User: The target is a CHC2-type zinc finger protein from Flavobacterium, possibly just one domain of it, and the site is a mostly helical surface of hydrophobic and charged residues.

Target sequence: MEISVIKQNLPLVNVLQHYNLKEDKNNMLRCPFHDDSTASLQVSFSQNKYKCHACDKKGDVIQFVQDYEKYKRFSWFV

Starting antibody Fv: VH: QVQLQESGAEVMKPGASVKISCKATGYTDTSGLMEWVKQRPGHGLEWIGEIHMVFGLAYYNEKFKGKATFTADTSSNTAYMQLSSLTSEDSAVYYCARDDYGITYWGQGTTLTVSS VL: DIELTQSPATLSVTPGDSVSLSCRASQSAGEGLHWYQQKSHESPRLLIKYASKTASGIPSRFSGSGSGTDFTLSINSVETEDFGMYFCQQLDSLPMTFGGGTKLEIK

Predicted structure:
């Protein structure tokens, strides 16, 4: 599988806002990609990247959109 | 109720390019993704890829990278697929489809015939 | 890529028979597998989503089961309108892939 990227300036902060996700003042939030009771997903707006320290999901903003859309696809199931 | 209306059938010569449109109407939820699927006679269904209608991000099956290009016009709720450098292998029916907890809505299909 | 293998390729039955169609994945697709029916000159029709959930408006004679690598579509008491092609699709990982199909035909 390849994710072809049309080169765009898509800030992760805008993606989080679109998904109604809000980081705390330490740039951490509850990870949507696993059953997370604490803020374990770290975002870097300067690098436009994320990493969950609990489930090891990580990547750039394009990967975040892909991961989140998969999460949405299966969230109804749960 | 979402309905997907694709552009009409096309007859093209080898080497040309074509742009197929898919307009969603009866819209209830922006949800993210429009899927594109190819079906040749006697062949199965092949996933070409998908485009996020809000962010404009396109994800392609490696098999179609360089062949297909997706764009979207959010204001008209229309997705586009351009196929380039057409060959007879591109003759097929092309579907757009919308994911609403499963690919639930399919366009009527656009028949492309590439002939010399 | 997750390869989906459908069997049998063709299934010849008499109306009223009950049948099972198989879809096997080359690696686990979890429950991220859909079943479609396609009749000649029509768009695919979603029958079963997420392995076992019947799509809206689908007759109760259709059911799905399985998870991981082995999936089954069951049709209890086949009706004449059920003849056509059946495809499975996995959406667990990209690229999404489809099985090669099972043709259900009248014996």
């Amino acid at each position: 599988m390849e994710i072809s990227v049309i080169k765009q300036n898509l800030p992760l902060v805008n993606v989080l806002q679109h998904y109604n996700l809000k980081e705390d003042k330490n740039n951490m939030l509850r990870c949507p990609f696993h059953d997370d009771s604490t803020a374990s997903l770290q975002v870097s707006f300067s690098q436009n990247k994320y990493k969950c320290h609990a489930c090891d999901k990580k990547g750039d903003v394009i990967q975040f959109v892909q991961d989140y859309e998969k999460y949405k696809r299966f969230s109804w199931f749960v | 109720q979402v309905q997907l209306q694709e552009s009409g059938a096309e007859v093209m010569k080898p080497g040309a390019s074509v742009k197929i449109s898919c307009k969603a109407t009866g819209y209830t939820d922006t949800s993210g993704l429009m899927e594109w699927v190819k079906q040749r006679p006697g062949h199965g269904l092949e996933w070409i890829g998908e485009i996020h209608m809000v962010f404009g991000l396109a994800y392609y099956n490696e098999k179609f990278k360089g062949k297909a290009t997706f764009t979207a016009d959010t204001s008209s709720n229309t997705a586009y697929m351009q196929l380039s450098s057409l060959t007879s292998e591109d003759s097929a029916v092309y579907y757009c489809a919308r994911d609403d907890y499963g690919i639930t809505y399919w366009g009527q299909g656009t028949t492309l015939t590439v002939s010399s | 890529d997750i390869e989906l293998t459908q069997s049998p390729a063709t299934l010849s039955v008499t109306p009223g028979d009950s049948v099972s169609l198989s879809c096997r994945a080359s690696q686990s697709a979890g429950e991220g597998l859909h079943w479609y029916q396609q009749k000649s000159h029509e768009s695919p029709r979603l029958l079963i989503k997420y392995a076992s959930k019947t799509a809206s408006g689908i007759p109760s004679r259709f059911s799905g089961s399985g998870s991981g690598t082995d999936f089954t579509l069951s049709i209890n008491s086949v009706e004449t309108e059920d003849f056509g092609m059946y495809f499975c699709q996995q959406l667990d990982s990209l690229p999404m892939t489809f099985g090669g199909g099972t043709k259900l035909e009248i014996k």

How should I read the results?

Advisor: Every structure and binding effect here is a computer prediction, not a measurement. H: and L: mark the antibody's heavy and light chains, each numbered sequentially, and target residues have no prefix. Each mutant is compared with the parent, the best design so far.

User: In CDR-H2, H:V54 rests on H18, and H:F55 sits among L10, V15, H18, Y19 and V65. What does H:V54W/H:F55S do?

Advisor: It is predicted to be deleterious. The tryptophan reaches L10, V15 and H18, but serine keeps only L10, and the H:D99–R73 salt bridge and H:Y101–W76 contact disappear. A larger neighbor apparently cannot replace the phenylalanine.

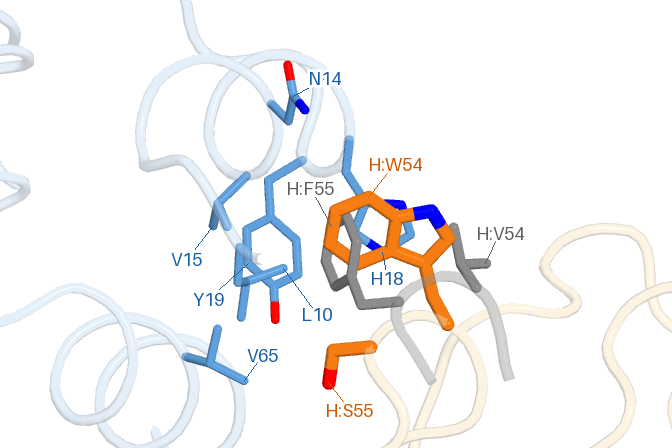
H:V54W/H:F55S beside L10, V15, H18, Y19 and V65, with old side chains gray, new ones orange and target residues blue. These views use one predicted model apiece and draw its polar contacts as dashes; the text follows the consensus of the predictions, so the two can differ.

User: H:Y101 touches W76, while L:Y50 lies against R73, F74, W76 and F77 and hydrogen-bonds to the R73 backbone. What about H:Y101L/L:Y50W?

Advisor: The pair is predicted to be neutral, so the parent stays. Leucine loses W76 and tryptophan keeps only its packing on R73 and F74. A new H:S31–H18 hydrogen bond and L:D92–K70 salt bridge may compensate.

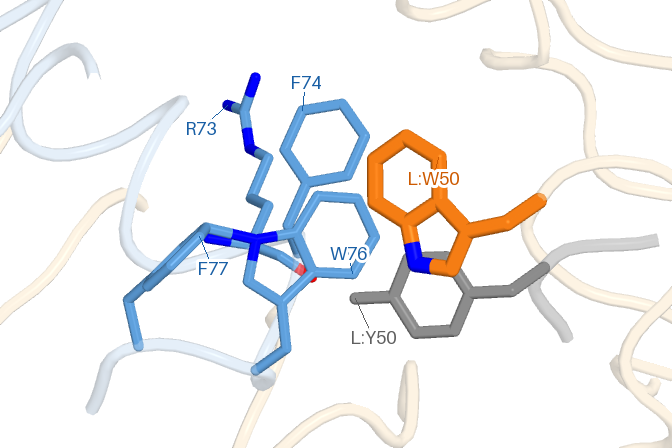
L:Y50W with R73, F74, W76 and F77.

User: And H:Y101K/L:E31Y? The tyrosine contacts W76, and the CDR-L1 glutamate has no steady partner.

Advisor: This mutant is predicted to be beneficial and becomes the parent. Lysine keeps W76, and L:Y31 gains F74 and F77, though the H:D99–R73 salt bridge goes. An aromatic ring plausibly suits those phenylalanines better than a carboxylate, but either mutation could be responsible.

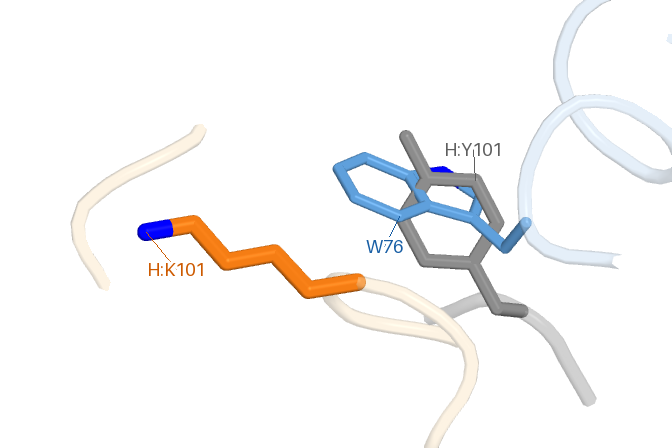
H:Y101K near W76, with the old binder overlaid on the new pose.

User: H:G102 grazes W76, and L:G32 grazes F74. How does H:G102M/L:G32Y fare?

Advisor: The predicted effect is deleterious. Methionine finds no steady partner. Tyrosine meets K70 and F74, but L:Y50 loses F74 and L:L91 loses R73, so the added bulk may displace existing contacts.

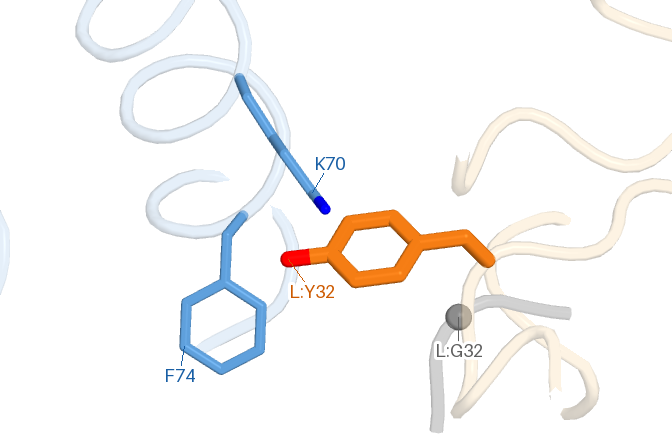
L:G32Y with K70 and F74.

User: What about H:S31D/L:M96F, where the serine touches H18 and the methionine only brushes R73?

Advisor: That is predicted to be strongly deleterious. The pose shifts and L:L91 loses R73. Aspartate gains a hydrogen bond to H18 and a salt bridge to K72, yet sits near the like-charged E69. That repulsion could contribute, as could the bulk of the phenylalanine, which still hardly reaches R73.

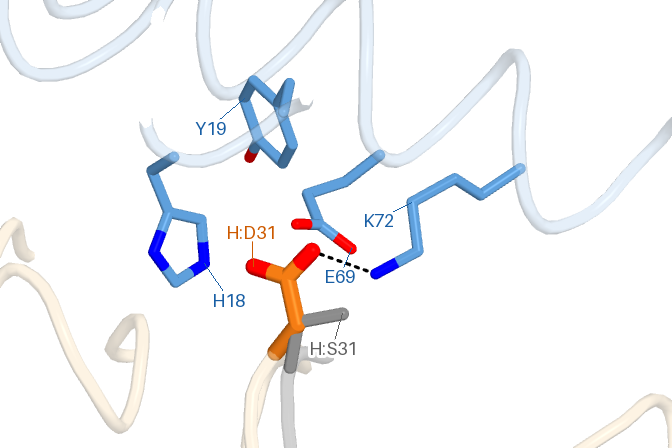
H:S31D among H18, Y19, E69 and K72.

User: H:F55M/L:L91V changes the ring in the patch around V15 and the CDR-L3 leucine against R73. What follows?

Advisor: A strongly deleterious effect is predicted. Methionine reaches the same residues as phenylalanine, while valine only skims K70 and R73. Losing the flat ring, shortening the leucine, or both may loosen the fit.

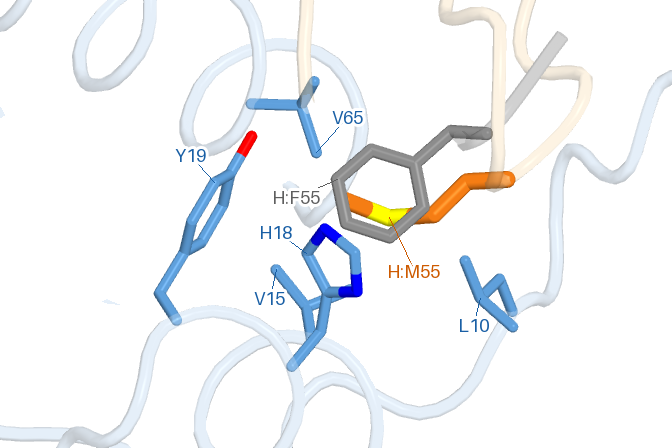
H:F55M with L10, V15, H18, Y19 and V65.

User: Consider H:F55W/H:D99E, replacing that same ring and a CDR-H3 aspartate that now lacks a steady contact.

Advisor: It too is predicted to be strongly deleterious. Tryptophan keeps the phenylalanine's partners and glutamate touches R73, so the contacts don't explain the drop.

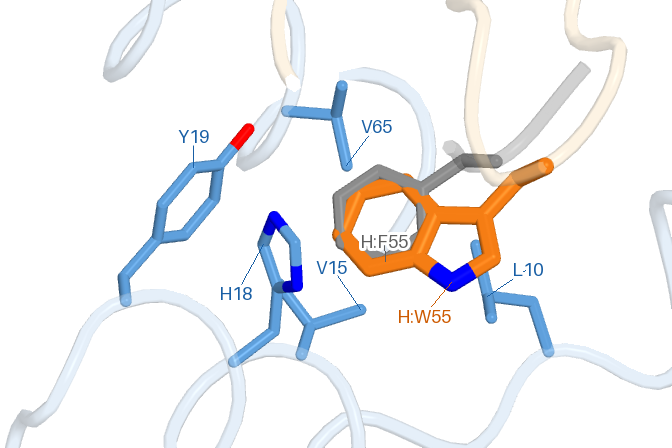
H:F55W with L10, V15, H18, Y19 and V65.

User: H:Y59 leans on Q66, and H:K101 on W76. What happens with H:Y59L/H:K101G?

Advisor: The combination is predicted to be deleterious. Leucine retains Q66, but glycine scarcely reaches W76. Smaller residues may cover less surface, and glycine may make CDR-H3 more flexible.

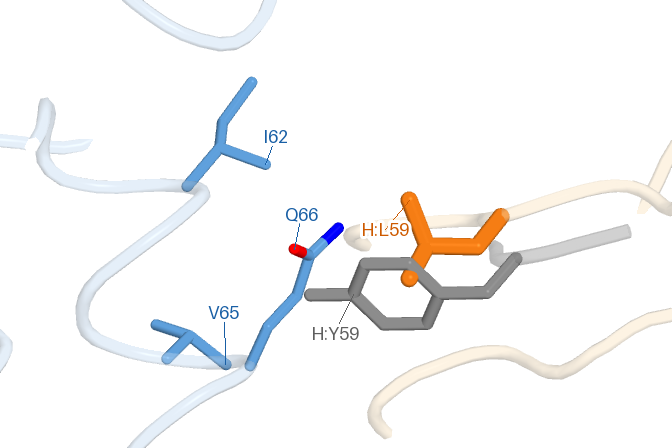
H:Y59L near I62, V65 and Q66.

User: And H:F55Y/L:M96F, at the ring beside V15 and Y19 and the methionine at the edge of R73?

Advisor: This is predicted to be strongly deleterious. No reliable pose emerges, so its contacts are uncertain. The hydroxyl might suit the hydrophobic patch poorly, but L:M96F also appears in an earlier strongly deleterious mutant.

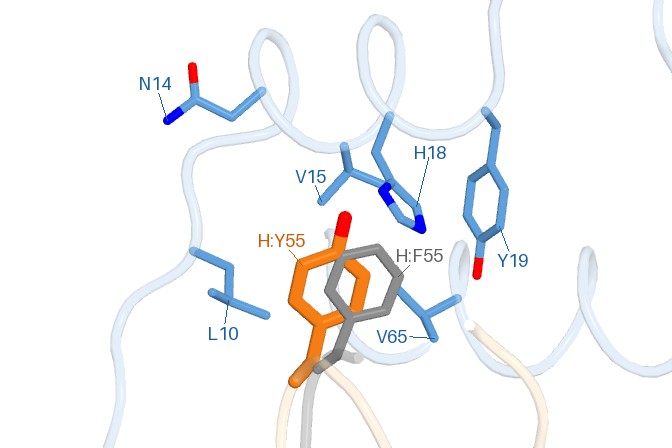
H:F55Y with L10, V15, H18, Y19 and V65.

User: H:S31 contacts H18, and L:G32 lightly touches F74. What does H:S31R/L:G32S give?

Advisor: It comes out as deleterious in the predictions. Arginine keeps H18 without adding a salt bridge, and serine has no steady contact. These small contact changes offer no clear cause.

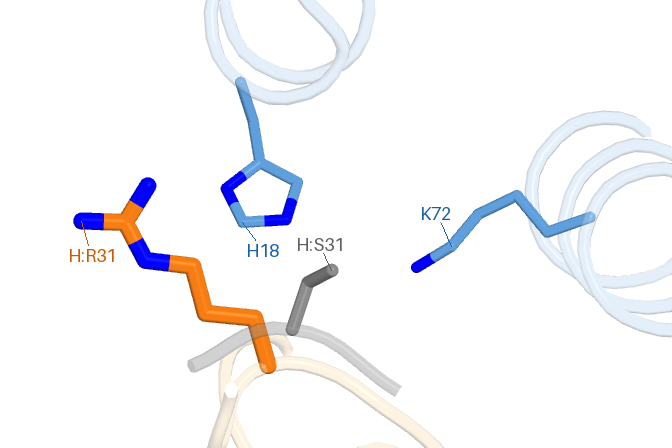
H:S31R near H18 and K72.

User: What of H:G32Y/L:Y31L? The CDR-H1 glycine skims E69 and K72, and the tyrosine lies on F74 and F77.

Advisor: These mutations are together predicted to be deleterious. H:Y32 meets H18 and H:T30 gains a backbone hydrogen bond to K72, while leucine keeps F77 but loses F74. That loss or the new bulk in CDR-H1 could be the cost.

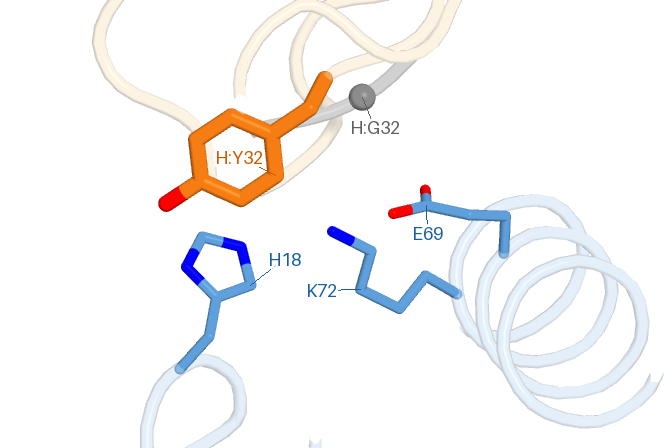
H:G32Y with H18, E69 and K72.

User: H:G32Y/H:F55V replaces that glycine near E69 along with the ring spanning L10 to V65. How does it compare?

Advisor: The prediction is strongly deleterious. Tyrosine again meets H18, but valine holds only L10. Like serine, it is probably too short to fill the patch.

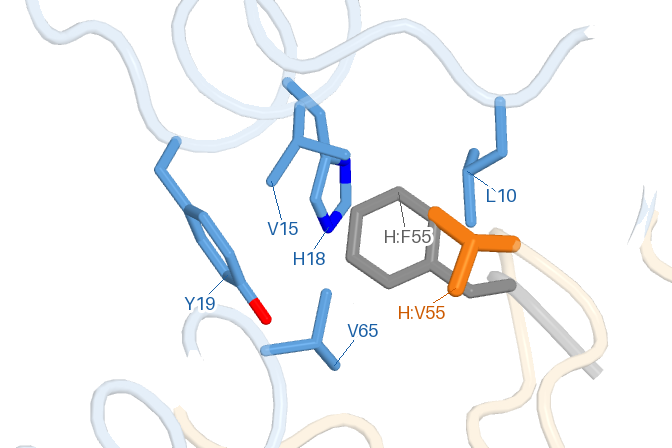
H:F55V with L10, V15, H18, Y19 and V65.

User: And H:V54A/H:F55W, at the valine on H18 and the neighboring ring in that patch?

Advisor: This pair is predicted to be deleterious. Alanine nearly loses H18, while tryptophan keeps the ring's partners. The drop is smaller than with H:F55W/H:D99E, hinting that either H:D99E is costly or alanine makes room for tryptophan.

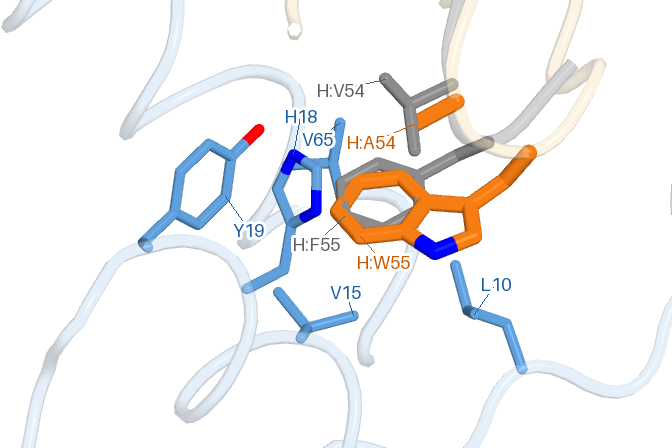
H:V54A/H:F55W with L10, V15, H18, Y19 and V65.

User: H:K101 rests on W76, which H:G102 just brushes. What about H:K101Y/H:G102D?

Advisor: It is predicted to be strongly deleterious. Tyrosine now contacts K72 and R73 and hydrogen-bonds to E69, leaving aspartate against W76. A carboxylate is probably a poorer partner for that ring than lysine, and losing glycine may strain the loop.

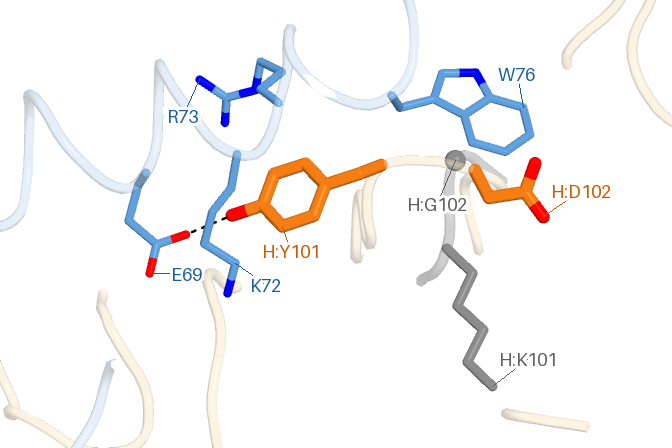
H:K101Y/H:G102D with E69, K72, R73 and W76, with the old binder overlaid on the new pose.

User: H:L57 touches L10, I62 and V65, and L:L91 touches R73. What does H:L57V/L:L91I do?

Advisor: The predicted effect is neutral, and neither mutation is kept. Valine retains only I62, whereas isoleucine adds F74 and a backbone hydrogen bond to R73. Gains and losses may cancel.

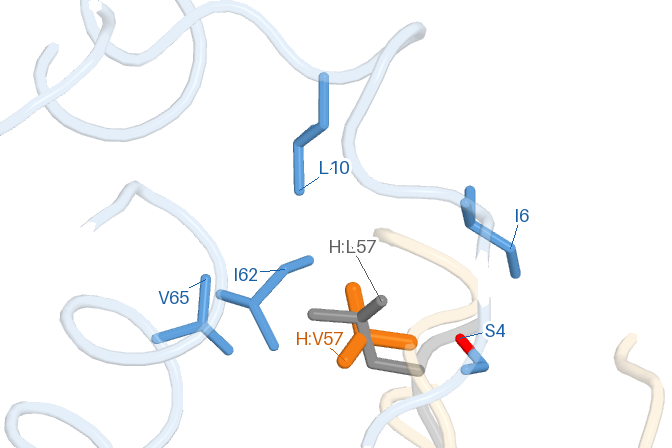
H:L57V near I6, L10, I62 and V65.

User: Neither H:G56 in CDR-H2 nor L:L94 in CDR-L3 has a steady target contact. What about H:G56L/L:L94K?

Advisor: The mutant is predicted to be beneficial and becomes the parent. Leucine still has no steady partner and lysine only grazes Q66, but the pose shifts: H:D99 regains its salt bridge to R73, and H:T104 hydrogen-bonds to that arginine. The benefit is probably indirect and cannot be assigned to either mutation.

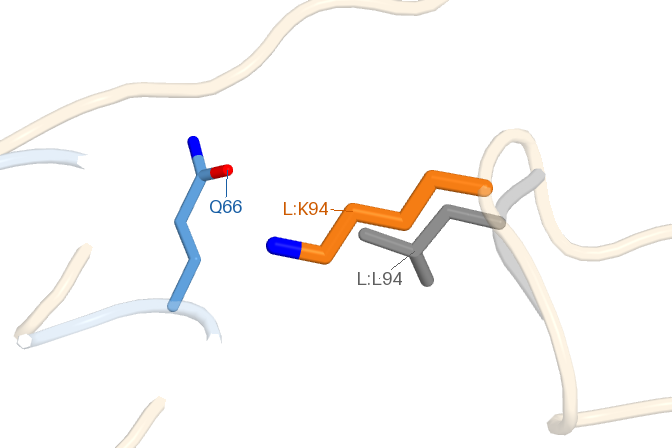
L:L94K near Q66.

User: With H:D99 now paired with R73 and L:M96 at its fringe, how does H:D99E/L:M96Y fare?

Advisor: It is predicted to be strongly deleterious. Glutamate keeps the salt bridge and tyrosine hardly touches R73, but H:T104 loses its hydrogen bond and L:Y50 loses F74 and W76. Larger residues may crowd the space around the arginine.

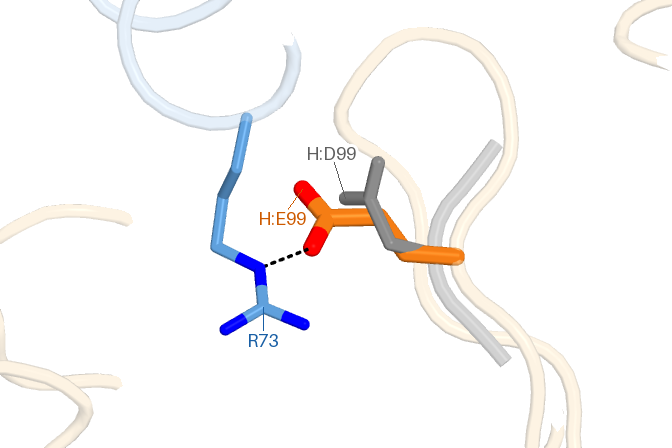
H:D99E with R73.

User: L:Y31 now rests on F77, and L:D92 holds K70 by a salt bridge and a backbone hydrogen bond. What about L:Y31V/L:D92S?

Advisor: The change is predicted to be neutral, so the parent stands. Valine keeps F77, and serine keeps the backbone bond without the salt bridge. Neither the ring nor the charge seems essential in this pose.

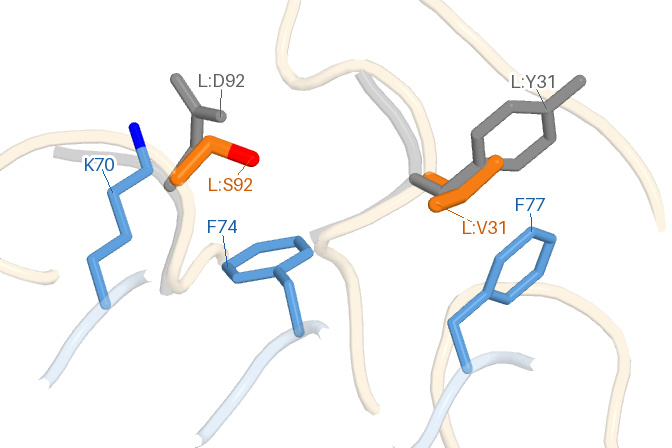
L:Y31V/L:D92S with K70, F74 and F77.

User: Which design is best overall?

Advisor: The one carrying H:G56L/H:Y101K/L:E31Y/L:L94K. It has a confidently modelled interface and is predicted to be far better than the start.

Its sequence: VH: QVQLQESGAEVMKPGASVKISCKATGYTDTSGLMEWVKQRPGHGLEWIGEIHMVFLLAYYNEKFKGKATFTADTSSNTAYMQLSSLTSEDSAVYYCARDDKGITYWGQGTTLTVSS VL: DIELTQSPATLSVTPGDSVSLSCRASQSAGYGLHWYQQKSHESPRLLIKYASKTASGIPSRFSGSGSGTDFTLSINSVETEDFGMYFCQQLDSKPMTFGGGTKLEIK

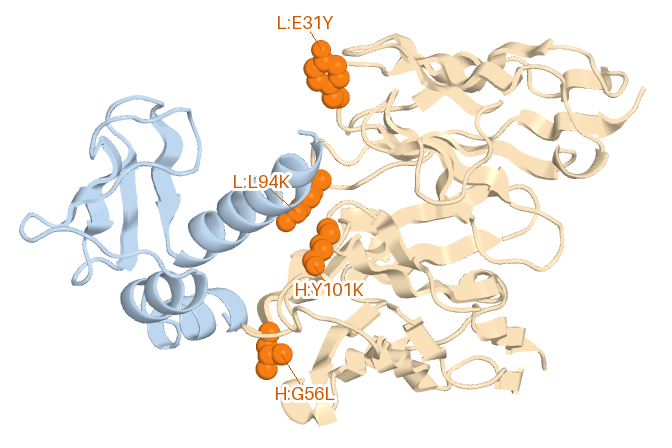
The final complex, with the target pale blue, the binder pale orange and side chains that differ from the start as orange spheres.

User: So what does this target want from a binder?

Advisor: The predictions favor phenylalanine at H:55 in the patch of L10, V15, H18, Y19 and V65, flanked by hydrophobic H:V54 and H:L57, with H:H52 hydrogen-bonding to E69. R73 is best served by short acidic H:D99, together with H:E35, polar H:T104, and leucine or isoleucine at L:91. The aromatic patch of F74, W76 and F77 favors L:Y50, lysine at H:101 and a residue with hydrophobic surface at L:31. K70 takes a backbone hydrogen bond from L:92, apparently without needing its charge. H:L56 and L:K94 are worth keeping as a pair.

The predictions argue against replacing H:F55, lengthening H:D99, putting aromatics at L:96, charging H:31, or enlarging the glycines at H:32, H:102 and L:32. Since every mutation comes paired with another, each preference remains an inference.